Researcher: The target is a DUF2513 domain-containing protein from Clostridium.

Target sequence: MKLNNDCIRDILLYVEKNTTYEYPFASAEDLISHLTQYDKDTINYHIRKAHQGGLIDAINYRDGVPLDISFLSWKGHEYIDTIRDDKVWGKLKDLTKDIASVSLPLLVKLAEDVIKSFLAE

Starting minibinder sequence: DAVLRLRRQRFMFYFAIYGEADERYELAKENGDADLEKYREIDEEYFERKETSKAQYRAAHRAAQ

This is the structural model for those sequences.
């Protein structure tokens, strides 16, 4: 399955919104029900990829299927803070559409440049 | 609330313990370990404890809202 960076972004935004110090876990089932634009297999694939990429601290699986998702890692927060703005995200996708793999440091650098260009306008 | 804090702590504990037990079970499956059934039984036990602690914590959290 090809990696969908919009799906990753939507998952991370959901996890950020639905976890707190007092309740630091989100339900994968509830996440799937919220993001109806993606099928279950797509969401489960991207939850695992976000975890493998170090953007989510911990996940409980059952038979290889995500069940309970901890809050975002520090790296996950840095990533989502970089790409949260829809204009920044849209420009980043344009800038990276021909790049097969984009690292977090590169995305952060590009996002800073995009934000500076918007402020110069 | 002391009850909410204790149930949160218990769920966090079993979240971690089950996570470890499940990783060990999955590794035993991958390696064809002779003790696979023992790992499966431990995985089932800790899954049940984690789900029970999760349900109790969620109920306590709802009651406190």
């Amino acid at each position: 399955m090809k990696l969908n960076n919009d799906c990753i972004r939507d998952i991370l935004l959901y996890v950020e919104k639905n976890t707190t110090y007092e309740y630091p876990f989100a339900s994968a089932e509830d996440l799937i029900s919220h993001l109806t634009q993606y099928d279950k297999d797509t969401i489960n694939y991207h939850i695992r990829k976000a975890h493998q990429g170090g953007l989510i601290d911990a996940i409980n699986y059952r038979d290889g299927v995500p069940l309970d998702i901890s809050f975002l890692s520090w790296k996950g927060h840095e990533y989502i803070d970089t790409i949260r703005d829809d204009k920044v995200w849209g420009k980043l996708k344009d800038l990276t559409k021909d790049i097969a793999s984009v690292s977090l440091p590169l995305l952060v650098k590009l996002a800073e440049d995009v934000i500076k260009s918007f402020l110069a306008e | 609330d002391a009850v909410l804090r204790l149930r949160r702590q218990r769920f966090m504990f079993y979240f971690a313990i089950y996570g470890e037990a499940d990783e060990r079970y999955e590794l035993a499956k991958e390696n064809g370990d002779a003790d696979l059934e023992k790992y499966r039984e431990i995985d089932e036990e800790y899954f049940e404890r984690k789900e029970t602690s999760k349900a109790q914590y969620r109920a306590a959290h709802r009651a406190a809202q």

All structures and binding effects discussed here are computed predictions, not measurements.

The first trial makes R8I and K54N. Binder Arg8 lies against target Tyr21 and hydrogen-bonds to its backbone, while Lys54 forms a salt bridge with target Asp68. Do these edits push affinity up or down?

Modeller: Far down, by prediction, so the starting design remains the parent sequence. The variant cannot be placed reliably on the target. Isoleucine lacks arginine's hydrogen-bonding side chain and asparagine lacks lysine's charge, so either loss could be responsible.

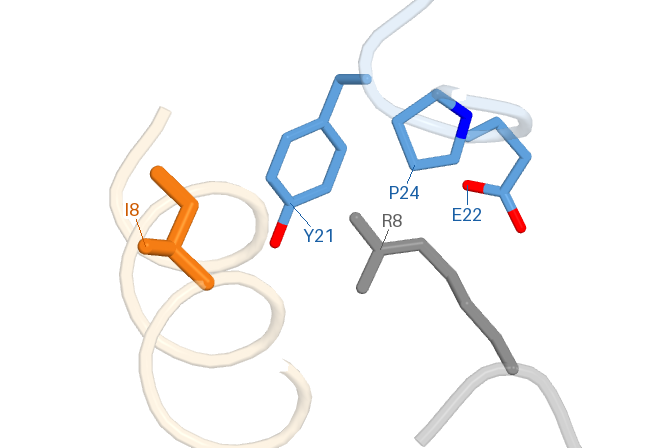
R8I is overlaid on the earlier pose beside target Tyr21, Glu22 and Pro24, with the old side chain gray, the new one orange and target residues blue. Throughout, dashed lines are the polar contacts of just the one model drawn; a bond that most other predictions lack is treated as absent in the text.

Researcher: Binder Phe47 rests against target Arg62 and Leu67, and Glu51 sits near the like charge of target Asp68. Is F47I with E51N a downgrade?

Modeller: Yes, a large predicted downgrade, and neither edit is kept. No dependable binding pose emerges. Removing a repulsion should be harmless, so I suspect the loss of the broad aromatic ring, though the trial doesn't separate the two.

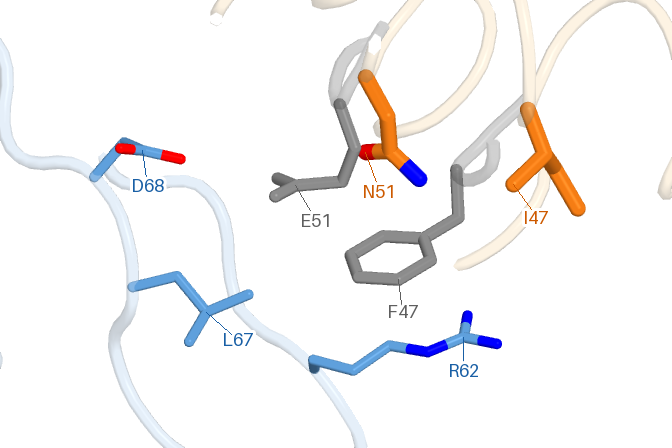
F47I and E51N are overlaid on the earlier pose beside target Arg62, Leu67 and Asp68.

Researcher: Binder Ala2 has no lasting target contact, and His61 touches target Tyr23. Do A2E and H61Y improve binding?

Modeller: No, they are predicted to be roughly neutral, so the parent sequence stays. Glu2 finds no partner. The new tyrosine touches target Glu22 as well as Tyr23, but that extra contact brings no evident benefit.

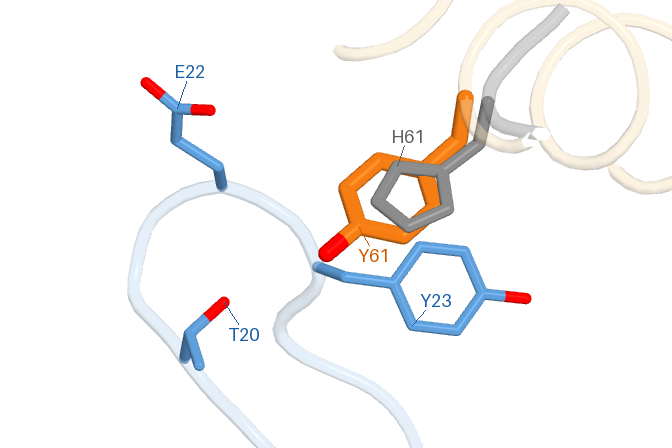
H61Y is shown with target Thr20, Glu22 and Tyr23.

Researcher: In the binder's second helix, Asp43 and Glu44 both form salt bridges with target Arg62. Which way do D43E and E44N move affinity?

Modeller: Up, in the prediction, and both join the parent sequence. Glu43 keeps the salt bridge, and Asn44 hydrogen-bonds to the same arginine. Binder Arg40 gains a salt bridge with target Asp63, although it also nears target Arg62, and binder Glu26 nears Asp63. A longer acid beside a neutral amide may fit this patch well enough to outweigh those like charges.

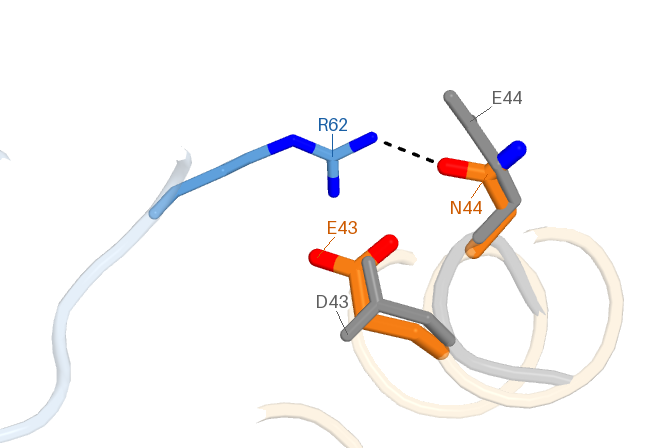
D43E and E44N are shown with target Arg62.

Researcher: In the first helix, binder Phe15 covers target Ala58, Ile59, Asn60 and Asp68, with a backbone hydrogen bond to Asn60. Phe47 still meets target Arg62 and Leu67. Is F15T with F47Y a step backward?

Modeller: Yes, a large one as modelled, and both are dropped. Tyr47 keeps the same partners, but Thr15 touches only target Phe25. Threonine is probably too small to cover the target's strands as the ring does.

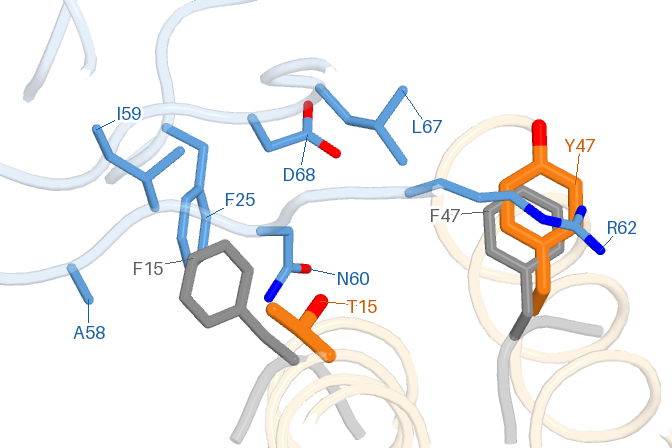
F15T and F47Y are shown with target Phe25, Asn60, Arg62, Leu67 and Asp68.

Researcher: Binder Asp22 grazes target Tyr61, and Glu26 lies near target Asp63. Do D22N and E26H, together with F15M over those strands, improve binding?

Modeller: No, predicted binding is far worse, and the parent sequence stands. There is no trustworthy pose to interpret. Flexible methionine may be a poor substitute for a flat ring, but the other edits could contribute.

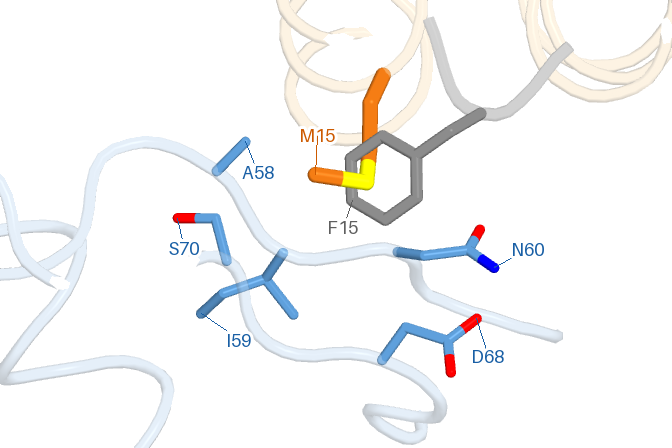
F15M is shown with target Ala58, Ile59, Asn60, Asp68 and Ser70.

Researcher: Binder Met12 touches target Pro24, one helical turn from Phe15 and its strand contacts. Do M12V and F15T raise or lower affinity?

Modeller: They lower predicted affinity sharply and are discarded. Val12 still reaches Pro24. Thr15 keeps the backbone bond and touches target Phe25 and Asp68, but leaves Ala58 and Ile59. That lost coverage plausibly outweighs gains elsewhere, including a salt bridge from binder Arg58 to target Asp30.

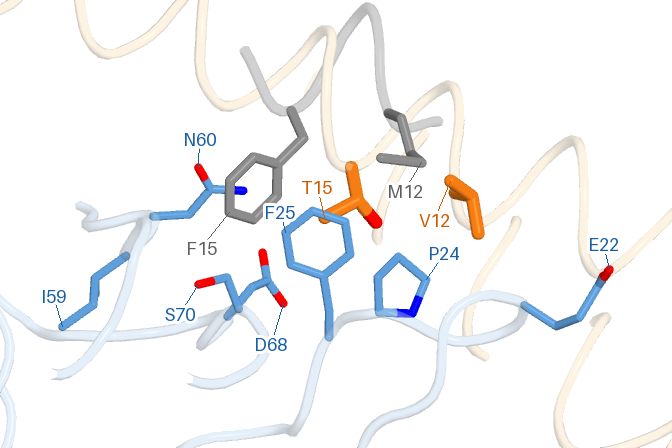
F15T and M12V are shown with target Pro24, Phe25, Ile59, Asn60 and Asp68.

Researcher: Binder Tyr18 lies along target Asn60 and Tyr61, hydrogen-bonding to the latter's backbone, and Phe15 shares the Asn60 contact. Should F15S with Y18V count as a downgrade?

Modeller: Yes, a severe one by prediction, so neither carries forward. The variant has no reliable placement. Shrinking both neighbouring rings probably removes much of the surface that the first helix offers the strands.

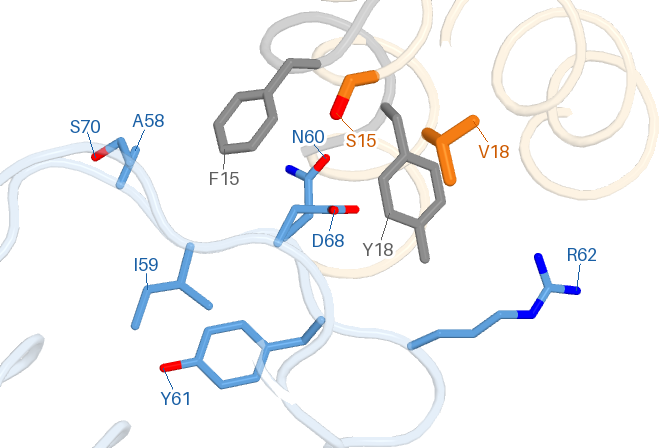
F15S and Y18V are overlaid on the earlier pose beside target Ala58, Ile59, Asn60 and Tyr61.

Researcher: R8Y replaces the binder arginine at target Tyr21, and F47Q replaces the ring at target Arg62 and Leu67. Does the pair improve binding?

Modeller: No, computed binding is much worse, and the pair is set aside. Tyr8 touches target Tyr21, Pro24 and Phe71 without the backbone bond, while Gln47 only brushes target Leu67 and Asp68. Binder Tyr57 loses its bond to target Glu22, and binder Arg58 leaves target Tyr23. The new aromatic contacts apparently cannot make up for a loosened second helix.

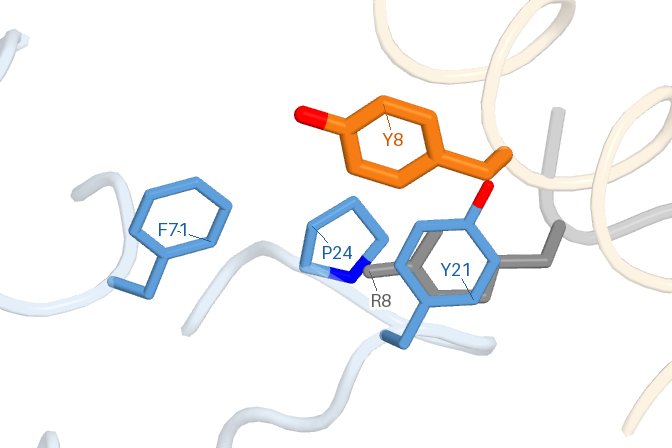
R8Y is shown with target Tyr21, Pro24 and Phe71, with the earlier binder overlaid on the new pose.

Researcher: Binder Arg58 and His61 both lean on target Tyr23. Do R58L and H61Y send affinity up or down?

Modeller: Up, as modelled, and both enter the parent sequence. Leu58 meets target Tyr23 and Phe25, and binder Tyr61 meets target Glu22 and Tyr23. Binder Phe15 adds target Ser70, while Tyr57 leaves target Tyr23. Since H61Y appeared in a neutral trial earlier, leucine is the likelier contributor, perhaps because a nonpolar side chain suits this aromatic loop.

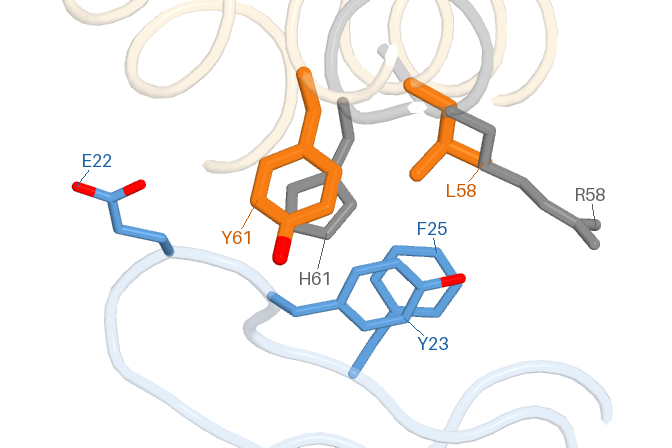
R58L and H61Y are shown with target Glu22, Tyr23 and Phe25.

Researcher: R8Y, Y18L and F47Y change the binder residues that meet target Tyr21, Tyr61 and Leu67, respectively. Is that a downgrade?

Modeller: Yes, the predicted loss is large, and none is retained. Tyr8 keeps a backbone bond to Tyr21 this time. However, Leu18 touches only target Asn60, Tyr47 loses Leu67, and binder Phe15 loses target Ile59. Poorer contact with the strands is a likely cause, even though binder Asp22 takes over the bond to target Tyr61.

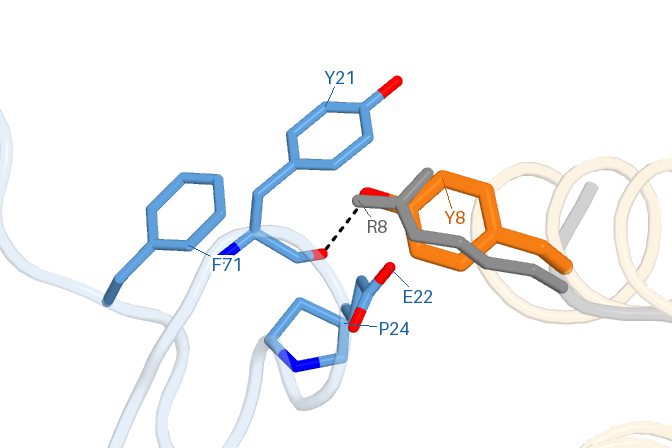
R8Y is shown with target Tyr21, Glu22, Pro24 and Phe71.

Researcher: Binder Lys29 and Glu41 make no persistent target contact. Do K29R and E41R help binding?

Modeller: No, predicted binding is about the same, and the parent sequence is unchanged. Neither arginine engages the target, which probably explains why the added positive charge matters little.

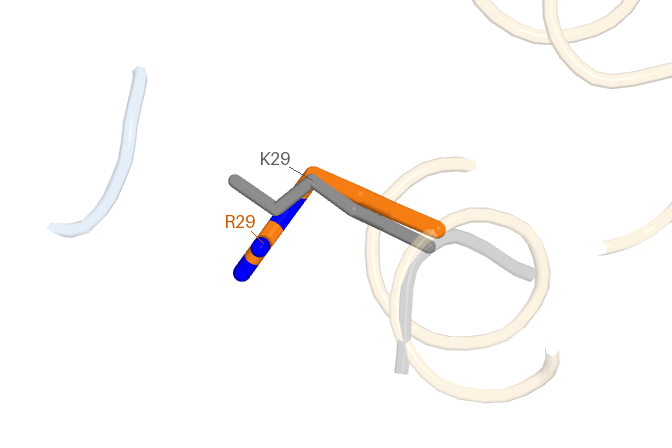
K29R is shown with no target residue near enough to draw.

Researcher: Binder Asp22 skims target Tyr61 and Arg62, and Tyr25 just reaches target Asp63. Where do D22V and Y25N take affinity?

Modeller: Far down, in the prediction, so both are left behind. Val22 only grazes target Tyr61, and Asn25 has no stable contact. Binder Glu43 replaces Glu26 as the acid near target Asp63. These small contact changes don't explain so large a loss.

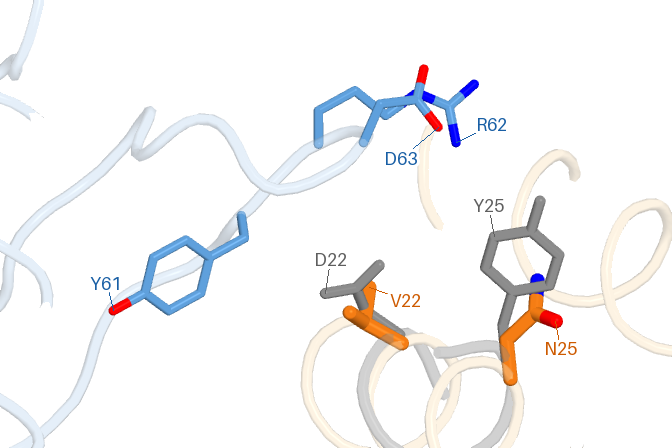
D22V and Y25N are shown with target Tyr61, Arg62 and Asp63.

Researcher: Consider D22Y, Y57F and R62E. Binder Asp22 has those same light contacts, Tyr57 hydrogen-bonds to the backbone of target Glu22, and the binder's own Arg62 has no regular partner on the target. Is this a downgrade?

Modeller: No, a predicted upgrade, and all three join the parent sequence. Tyr22 lies against target Tyr61 and Arg62 and hydrogen-bonds to the backbone of Gly64. Phe57 gives up its hydrogen bond but settles against target Tyr23, Pro24 and Phe25, while Glu62 stays uninvolved. Binder Arg8 gains target Glu22 and Pro24, and binder Tyr61 loses Glu22. Either new ring could be helping by burying more surface.

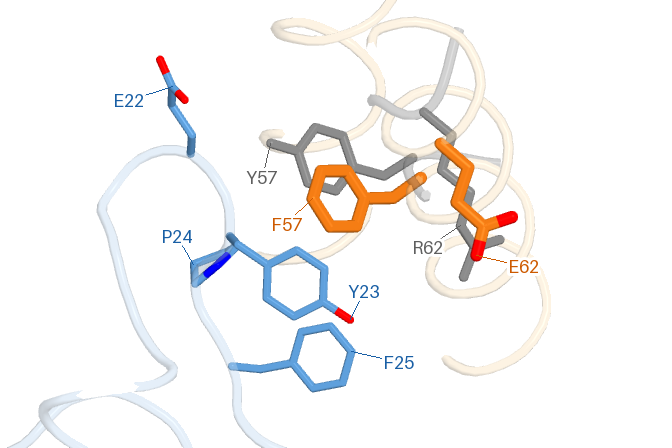
Y57F and R62E are shown with target Glu22, Tyr23, Pro24 and Phe25.

Researcher: Binder Asn44 hydrogen-bonds to target Arg62, while Lys50 touches target Asn60 and forms a salt bridge with Asp68. Do N44L and K50H improve binding?

Modeller: No, modelled binding is far worse, and neither is kept. Leu44 hardly reaches Arg62, and His50 hydrogen-bonds to Asn60 but loses the salt bridge. Binder Phe15 and Tyr22 also slip from target Ile59 and Arg62, respectively. The target's charged side chains probably need their polar partners.

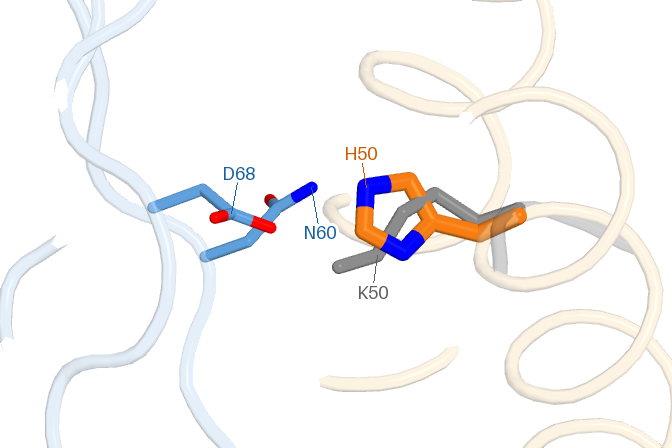
K50H is shown with target Asn60 and Asp68.

Researcher: Binder Glu23 and Leu27 have no consistent contact with the target. Do E23D and L27E push affinity up or down?

Modeller: Neither direction, the predictions suggest, so the parent sequence stays. Both replacements remain outside the interface, where changes of length or charge seem to be tolerated.

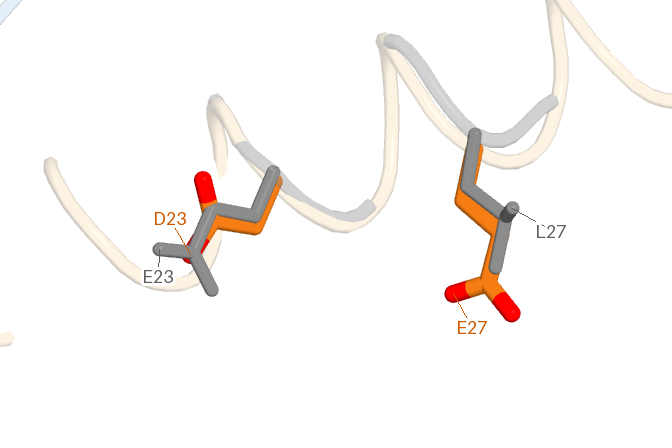
E23D and L27E are shown with no target residue within drawing range.

Researcher: Binder Phe57, Leu58 and Tyr61 all touch target Tyr23, and the first two also reach Phe25. F57Y, L58R and Y61H restore the starting residues. Is that a downgrade?

Modeller: Yes, a large predicted one, and the edits are dropped. Tyr57 bonds to the backbone of target Glu22, Arg58 bonds to target Tyr23, and His61 touches both. But positions 57 and 58 leave target Phe25, and binder positions 8, 12 and 57 leave Pro24. Although binder Met12 and Phe15 pick up Phe25, this loop seems to prefer nonpolar cover from the second helix to extra hydrogen bonds.

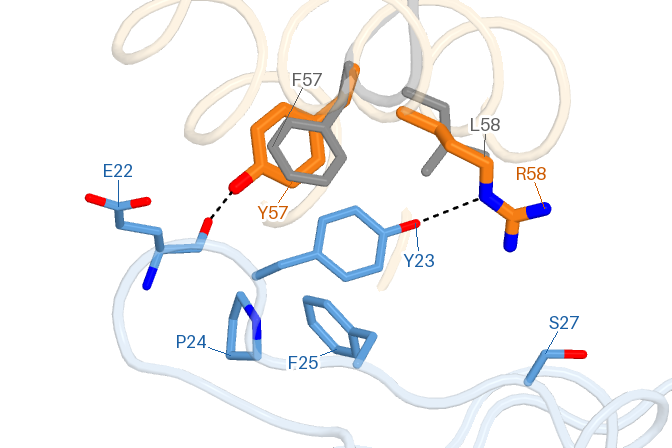
F57Y and L58R are shown with target Glu22, Tyr23, Pro24, Phe25 and Ser27.

Researcher: Which design is best overall?

Modeller: The one carrying D22Y, D43E, E44N, Y57F, R58L, H61Y and R62E. It is predicted to bind far better than the start, with a confidently modelled interface.

Final sequence: DAVLRLRRQRFMFYFAIYGEAYERYELAKENGDADLEKYREIENEYFERKETSKAQFLAAYEAAQ

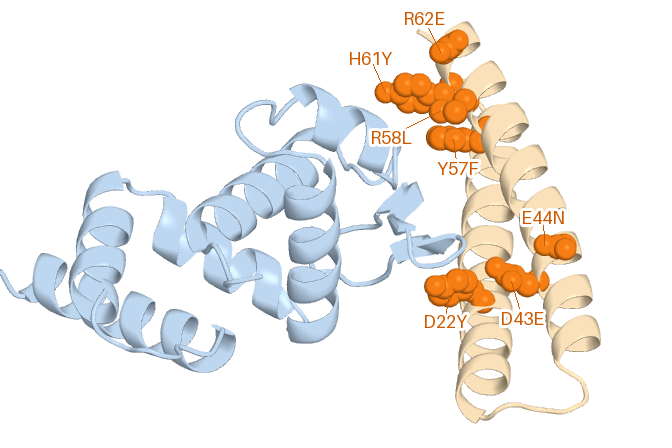
The final complex shows the target in pale blue and the binder in pale orange, with side chains that differ from the start as orange spheres.

Researcher: What does this target want from a binder?

Modeller: The predictions favor aromatic side chains over the target's strands: binder Phe15 across Ala58 to Asn60, Tyr18 and Tyr22 at target Tyr61, and Phe47 against target Arg62 and Leu67. At the target loop from Tyr21 to Phe25, they favor nonpolar Phe57 and Leu58 on the binder, with Arg8 bonding to the loop's backbone. They also favor complementary polar partners: binder Glu43 and Asn44 for target Arg62, Arg40 for target Asp63, and Lys50 and Lys54 for target Asp68.

They argue against shrinking the binder's rings at 15 and 18, making 47 smaller or more polar, removing those lysines, or returning polar groups to 57 and 58. Trials confined to positions outside the interface change little. Because the edits come in groups, each preference at a single position remains an inference.